An antibody Fv against the helical face of QueD

The site on 6-carboxytetrahydropterin synthase QueD, from Thermoprotei, posed a problem of mixed chemistry. Leucine, methionine and tryptophan lay among glutamates and lysines, so a binder had to cover nonpolar surface without stranding charged groups away from water. All structures and outcomes described here were predicted by computation, and none was measured.

Target sequence, possibly a single domain: MGATGLRTCISVKSRFIAGHRVPENLSQKCSKIHGHNYLVRVKVCVDGSTPWVMDLDELSKAVNTLLEPLDHSYILSEGQEDIAGAKNVRLPIKIASAEELSRWIYESLENMGIKGLSEVEVCETEDYCASYGE

Starting Fv: VH: EVKLEESGAELVRPGASVTLSCAASGYTFTDADYHWVKQPPVGGLEWIGTLDPEDGKTAYNQNFKGRATLTADKSSSTAYMELRSLTSEDSAVYYCTRIGKLTGSSPFGLDRVYWGQGTSVTVSS VL: DIQMTQSPSSLSASLGGKVTITCQSSQDIFNFLGWYQHKPGKGPRLLIHYVKYLGPDIPSRFSGSGSGRDYSFSISNLEPEDTATYYCLQFYKDPWTFGAGTKLELK

Predicted starting complex, target first:
Amino acid sequence: MGATGLRTCISVKSRFIAGHRVPENLSQKCSKIHGHNYLVRVKVCVDGSTPWVMDLDELSKAVNTLLEPLDHSYILSEGQEDIAGAKNVRLPIKIASAEELSRWIYESLENMGIKGLSEVEVCETEDYCASYGE
Amino acid sequence: EVKLEESGAELVRPGASVTLSCAASGYTFTDADYHWVKQPPVGGLEWIGTLDPEDGKTAYNQNFKGRATLTADKSSSTAYMELRSLTSEDSAVYYCTRIGKLTGSSPFGLDRVYWGQGTSVTVSS
Amino acid sequence: DIQMTQSPSSLSASLGGKVTITCQSSQDIFNFLGWYQHKPGKGPRLLIHYVKYLGPDIPSRFSGSGSGRDYSFSISNLEPEDTATYYCLQFYKDPWTFGAGTKLELK
Repeated sequence: MGATGLRTCISVKSRFIAGHRVPENLSQKCSKIHGHNYLVRVKVCVDGSTPWVMDLDELSKAVNTLLEPLDHSYILSEGQEDIAGAKNVRLPIKIASAEELSRWIYESLENMGIKGLSEVEVCETEDYCASYGE
Repeated sequence: EVKLEESGAELVRPGASVTLSCAASGYTFTDADYHWVKQPPVGGLEWIGTLDPEDGKTAYNQNFKGRATLTADKSSSTAYMELRSLTSEDSAVYYCTRIGKLTGSSPFGLDRVYWGQGTSVTVSS
Repeated sequence: DIQMTQSPSSLSASLGGKVTITCQSSQDIFNFLGWYQHKPGKGPRLLIHYVKYLGPDIPSRFSGSGSGRDYSFSISNLEPEDTATYYCLQFYKDPWTFGAGTKLELK
């Protein structure tokens, strides 16, 4: 990756609370509506000889601006039906899974102009995480 | 000081091509993405496409795909838009705008968004 | 393509007053929305980025709010210089799309 194989990285973490479900054929336990305290970690890297990556406050604000609409919502894939009486947020994803959330967040942060984006990790619990990146 | 200087007004014939330029100064050319926007004499603004000068990656509004080509010359810090097969519907003011990548002193880089003054293109019979 | 429905198409207002302009997107745009001022003979001017963040040197009498599909832009304490056309822009998905614009005139 870098000239010496070493990289200088920063990361920010952010959280939101949301409900979701996955198709029954993938998990019977997760096919019912349930909620998580999602933890999102975003990692940005440059060549290890570089003493500065980017302003941490700017990265944190970009992440939080993207995640704000998801907080206290029900996250839906494109094919899922709305939940009556709830704040529904439909993402352009096939399954409302941590894997697809990590990809959507990664791609959205790239669209915000973040250079050096290395990884987005989405955890449904402290123990269960998915990631997307290089 | 950040500046975007667009090329001068153009009078062109139907069926011809035009190439508009957008010269950047006051910052590192590759630290921004460059977008082109059309303002017709009647109606609102229409986005044409974007170019990342670092790797040449582009994206286009489908209405212009195949007729518009966005390029950049790093050595002159200039972004270009070629628009081909011109018709009277292409008569408009064309803006270049640059949007800085997430670096700098502002939380969302509002000091990173600059617009050129516009280039008038008139397609005559 | 994401359609941006902007209202109203025109406004007439008094100095010192307040106006509100709205934009509704055809799908969620996750705060990827800006507000622009456009005066004849000049390039558009970014007033507000990501729904609510004011540009440099933009007076605090300009404000924005909203989320999901529904967004609002307000100008309070109107001044003569505020005569212009105002646009919302979504930049969540290609192609980026503008609202049809709101022409503001002061009397």

Residues are numbered sequentially along each chain, without an antibody numbering scheme. Binder residues are marked heavy or light, and all others belong to the target. A script chose the changes, and each mutant was built on and compared with the incumbent, the best design to that point.

1. The first mutant combined heavy P107F and F108Y with light F30I and Y53F. Heavy P107, heavy F108 and light Y53 had rested against target K61, heavy F108 also reached T65, and light F30 lay against P69, V89, L91 and W104. The variant was predicted to lose affinity. No reliable complex emerged, and although isoleucine might have covered the nonpolar patch less fully, no single change could be blamed.

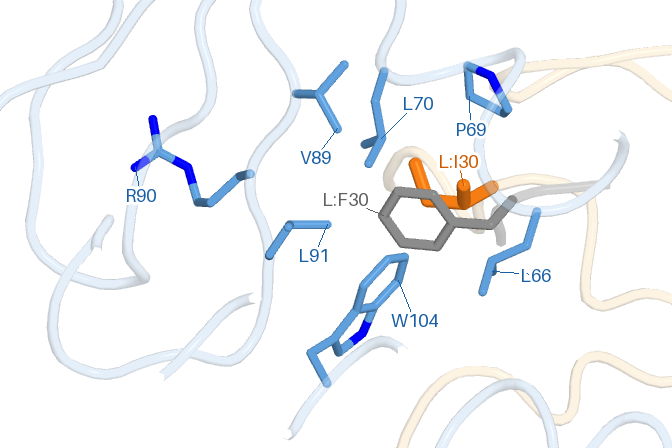
Light F30I near target P69, V89, L91 and W104, with the old side chain gray, the new one orange and target residues blue. Here and below, any dashes link polar atoms that lie close in one sampled model; the discussion ignores those that don't recur across predictions.

2. Heavy T103K altered a residue that grazed target E58, while light N31G removed hydrogen bonds to E68 and the T65 backbone. With both in place, predicted binding fell. The binder's placement became uncertain, and any attraction between the new lysine and E58 apparently did not compensate.

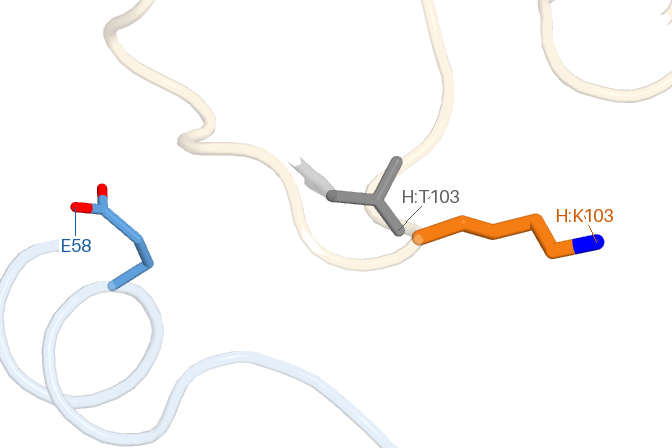
Heavy T103K beside target E58.

3. A single change, light Y92W, replaced a tyrosine hydrogen-bonded to target W104. The computed outcome was a decline. Without a dependable pose the reason could only be inferred: tryptophan is aromatic too, but it is bulkier and lacks the hydroxyl.

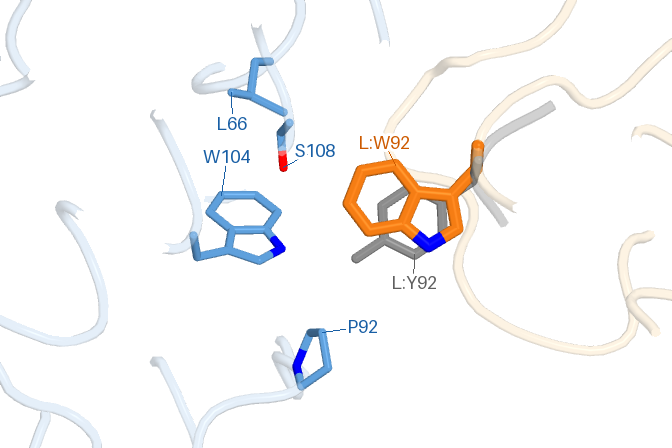
Light Y92W near target L66, P92, W104 and S108.

4. Heavy L102F and F108L were assessed together. Heavy L102 had lain against target G113 and I114, with a backbone hydrogen bond to G113, and heavy F108 against K61 and T65. The predicted effect was detrimental. No pose was well supported; both positions stayed hydrophobic, so shape may have mattered.

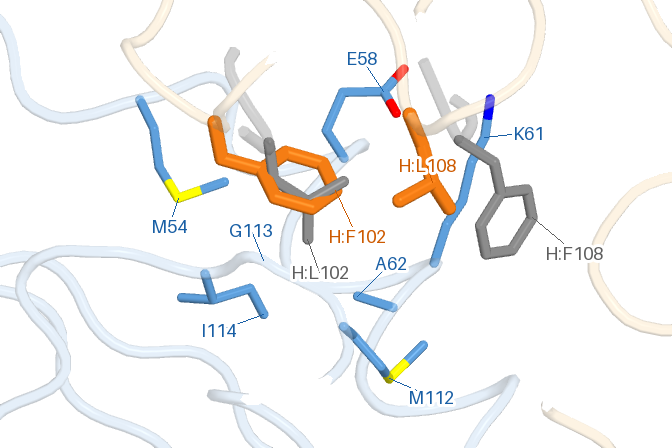
Heavy L102F and F108L near target K61, A62, G113 and I114.

5. Heavy G104T and F108N were combined with light D28I and Y50S. Heavy G104 had brushed target E58, and light D28 had skirted N88, V89 and R90; heavy F108 covered K61 and T65, and light Y50 covered T65 and M112. This variant was expected to lose affinity. It could not be placed reliably, possibly because two rings had given way to small polar groups.

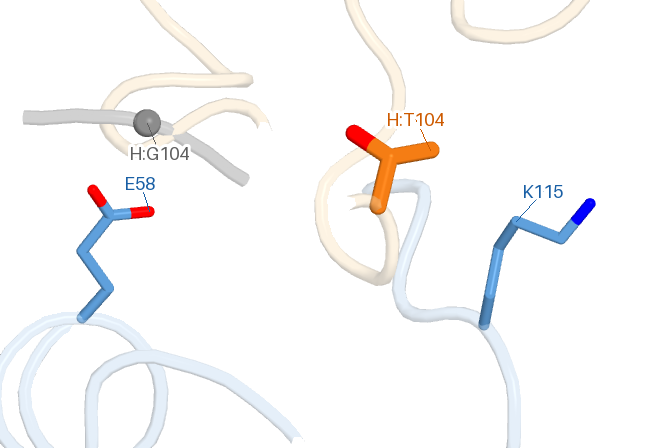
Heavy G104T near target E58 and K115, with the variant laid onto the earlier pose.

6. Heavy E54K reversed a charge with no steady target contact, and light F30I again replaced the ring against P69, V89, L91 and W104. With this pair, modelled binding fell. The pose was unresolved, and suspicion fell on light F30I, shared with the first mutant, although it had not been tested alone.

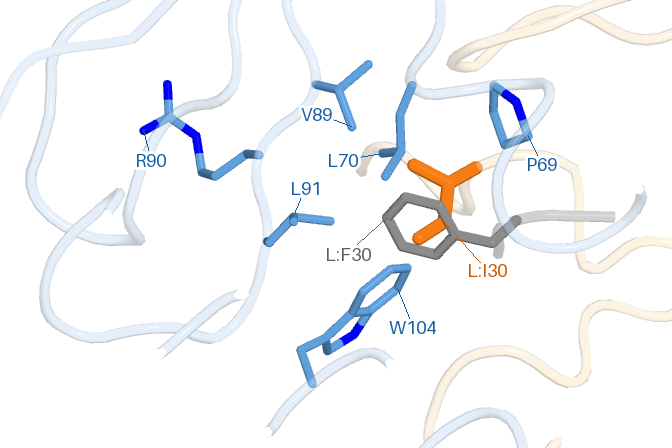
Light F30I near target P69, V89, L91 and W104.

7. Heavy P107F was next made by itself, removing the proline that rested on target K61. The predicted outcome was an improvement, and this mutant became the incumbent. The phenylalanine made no steady contact, but light K52 gained a salt bridge to E68. Releasing the proline's backbone constraint may have let the Fv settle differently. The first mutant's decline therefore probably involved its other changes.

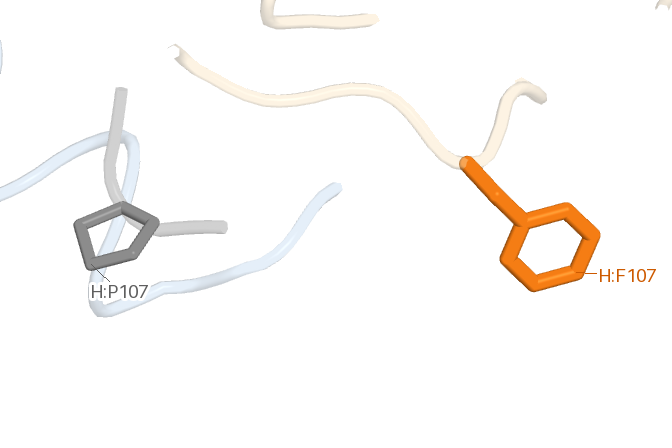
Heavy P107F, with the old binder laid onto the new pose and no target residue close enough to draw.

8. Light F30M, F32M, Y50L and Y92R were assessed as a set. Light F30 had contacted target P69, L91 and W104; light F32, L66, S108, N111 and M112; and light Y50, T65 and M112. Light Y92 was hydrogen-bonded to W104. The computed effect was strongly detrimental. No credible pose remained, suggesting that flexible side chains could not replace these four rings at once.

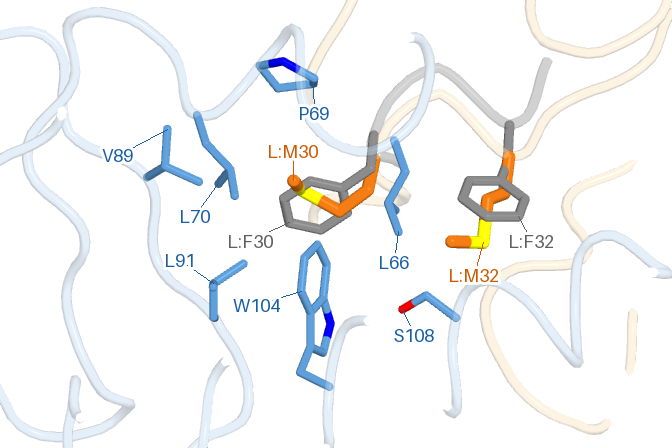
Light F30M and F32M near target L66, P69, L91, W104 and S108.

9. Light F32I and Y92N replaced the ring against target L66, S108, N111 and M112 and the tyrosine bonded to W104. The variant was predicted to lose much affinity. Its orientation was uncertain; the smaller residues kept nonpolar and hydrogen-bonding character, respectively, but perhaps lacked the reach.

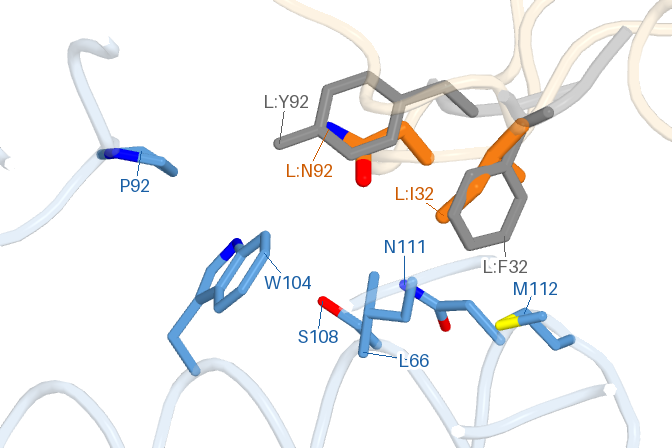
Light F32I and Y92N near target L66, W104, S108, N111 and M112.

10. Heavy I99V shortened a side chain that had no steady target contact. With it in place, predicted binding stayed about level, and the incumbent was retained. The valine also stayed clear of the target, which probably explained the tolerance. Heavy F108 picked up contacts with A62 and T65, without evident benefit.

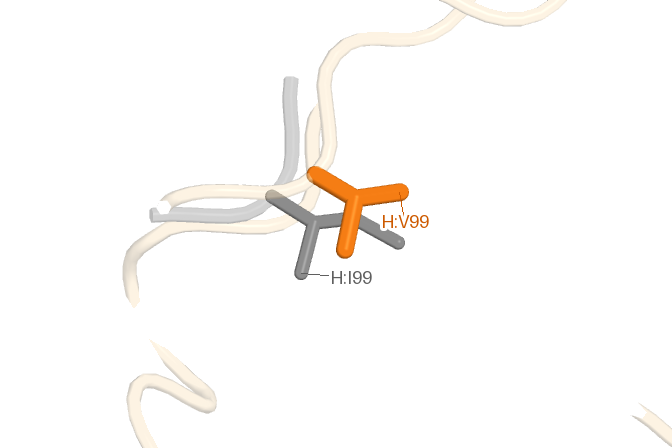
Heavy I99V, with no target residue close enough to draw.

11. Heavy K101G removed a side chain lying against target K115, and light Y92L removed the hydrogen bond to W104. The modelled outcome was a steep decline. No trustworthy complex was obtained. Glycine may have loosened the heavy loop, though every replacement of light Y92 had also accompanied a predicted loss.

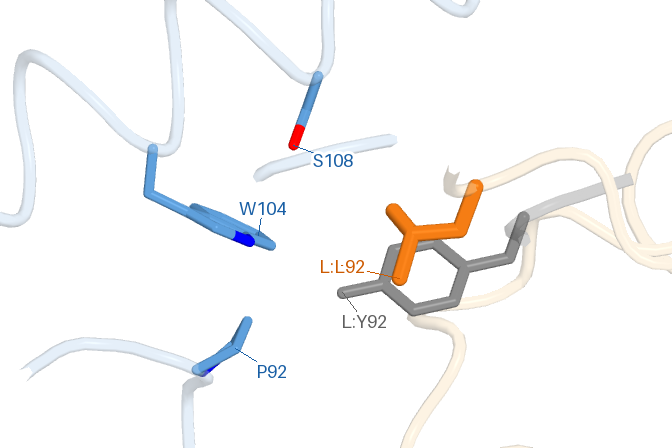
Light Y92L near target P92, W104 and S108.

12. Heavy K101H and T103S were assessed with light N31P and Y53F. Both heavy residues had lain against target K115, while light N31 by now only grazed T65, E68 and P69, and light Y53 grazed T65. The predicted effect was beneficial, and all four changes passed into the incumbent. Heavy H101 lightly touched G113 and K115, and heavy S103 kept the K115 contact. Light P31 met L66, and light F53 settled on T65 and E68.

Elsewhere, light D28 reached P92 and approached the like-charged E78, and light S67 met V89. Light F32 left L66, and the hydrogen bonds from heavy L102 to G113 and light Y92 to W104 disappeared, so neither was indispensable. Less positive charge beside K115 and added nonpolar contact were plausible but inseparable explanations.

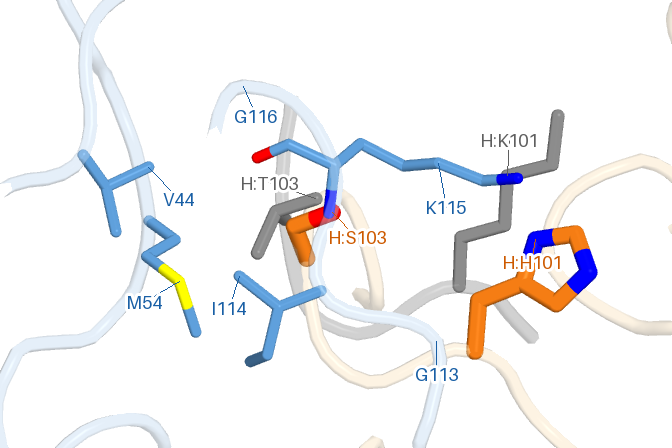
Heavy T103S and K101H near target G113, I114 and K115.

13. Heavy S106L altered a residue by then without steady contact, and light F91S one that only brushed target N111. The variant was predicted to gain considerable affinity and became the incumbent. Heavy L106 grazed E58, light S91 made a hydrogen bond to N111 involving the backbone, and heavy L102 recovered its bond to G113. Removing the ring may have allowed a closer approach, but neither change was isolated.

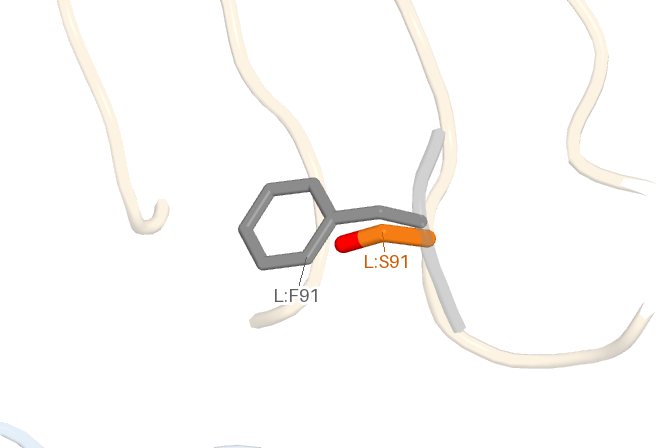
Light F91S, with no target residue close enough to draw.

14. Heavy L106D was combined with light F32E, Y50P and K52R. Heavy L106 had grazed target E58, light F32 had covered S108, N111 and M112, light Y50 had covered T65 and M112, and light K52 had paired with E68. With these changes, computed binding fell sharply. No reliable pose survived; carboxylates beside E58 and M112, and the loss of two rings, were all plausible liabilities.

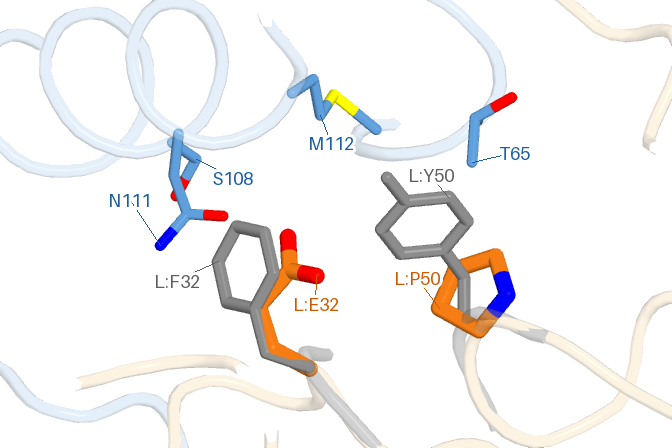
Light F32E and Y50P near target T65, S108, N111 and M112, with the variant laid onto the earlier pose.

15. Light F30N alone replaced the residue that lay against target P69, V89, L91 and W104 and made a backbone hydrogen bond to W104. The predicted outcome was a large decline. The complex could not be modelled with confidence. A small amide probably left the nonpolar patch uncovered, consistent with the losses predicted when isoleucine or methionine appeared here among other changes.

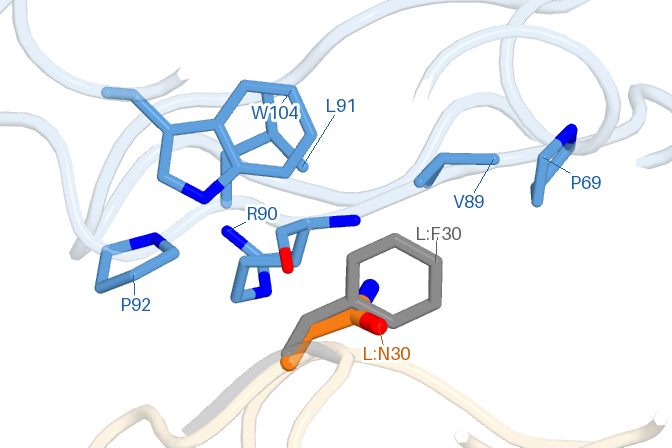
Light F30N near target P69, V89, L91 and W104, with the variant laid onto the earlier pose.

16. Heavy D52E and F108L were assessed with light Y50R and S91D. Heavy D52 had formed a salt bridge with target K115, while heavy F108 no longer made steady contact. Light Y50 covered T65 and M112, and light S91 was bonded to N111. The predicted effect was strongly detrimental. Neither new heavy residue held a contact, light R50 retained only T65, and light D91 merely grazed N111. Heavy L102 lost its G113 bond and light D28 left R90. The lost salt bridge suggested that length mattered as well as charge, although the other changes could have displaced it.

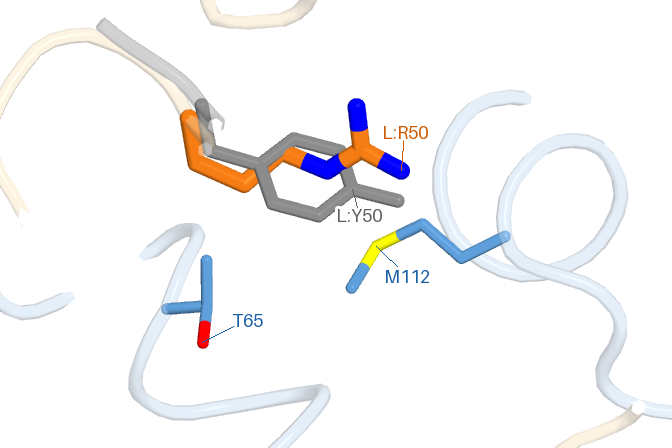
Light Y50R near target T65 and M112.

The best design was the thirteenth mutant, predicted with a confident interface to bind far better than the start. It carried heavy K101H, T103S, S106L and P107F, and light N31P, Y53F and F91S.

Final Fv: VH: EVKLEESGAELVRPGASVTLSCAASGYTFTDADYHWVKQPPVGGLEWIGTLDPEDGKTAYNQNFKGRATLTADKSSSTAYMELRSLTSEDSAVYYCTRIGHLSGSLFFGLDRVYWGQGTSVTVSS VL: DIQMTQSPSSLSASLGGKVTITCQSSQDIFPFLGWYQHKPGKGPRLLIHYVKFLGPDIPSRFSGSGSGRDYSFSISNLEPEDTATYYCLQSYKDPWTFGAGTKLELK

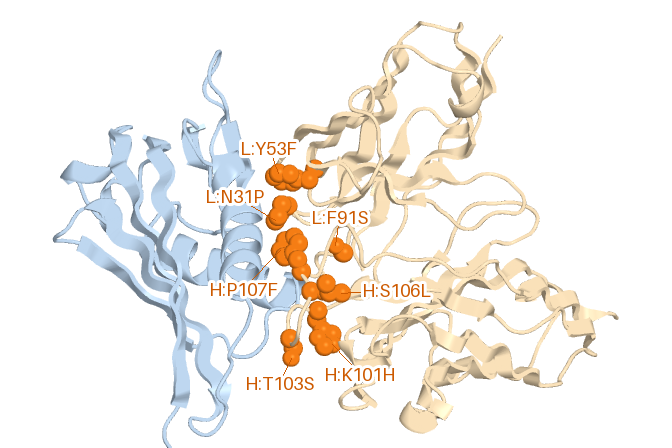
The final complex, with the target pale blue, the binder pale orange and side chains that differ from the start as orange spheres.

The predictions favored aromatic cover of the target's nonpolar surface: light F30 on P69, V89, L91 and W104, light F32 and Y50 around M112, and light Y92 by P92. Light F30 and Y92 had the firmest support, since each was changed alone. Light P31 on L66 and W104 and light F53 on T65 extended this cover, with heavy F107 finally resting on E58. Around it, the models favored opposite charges, light K52 for E68 and heavy D52 for K115, and hydrogen bonds involving backbone: heavy L102 to G113, light S91 and Y92 to N111, and light framework S67 and G68 to R90. A small residue at light 91 and no proline at heavy 107 accompanied predicted gains. The changes to avoid were smaller or charged replacements for light F30, F32 and Y50, and any tested substitute for light Y92, even a larger ring.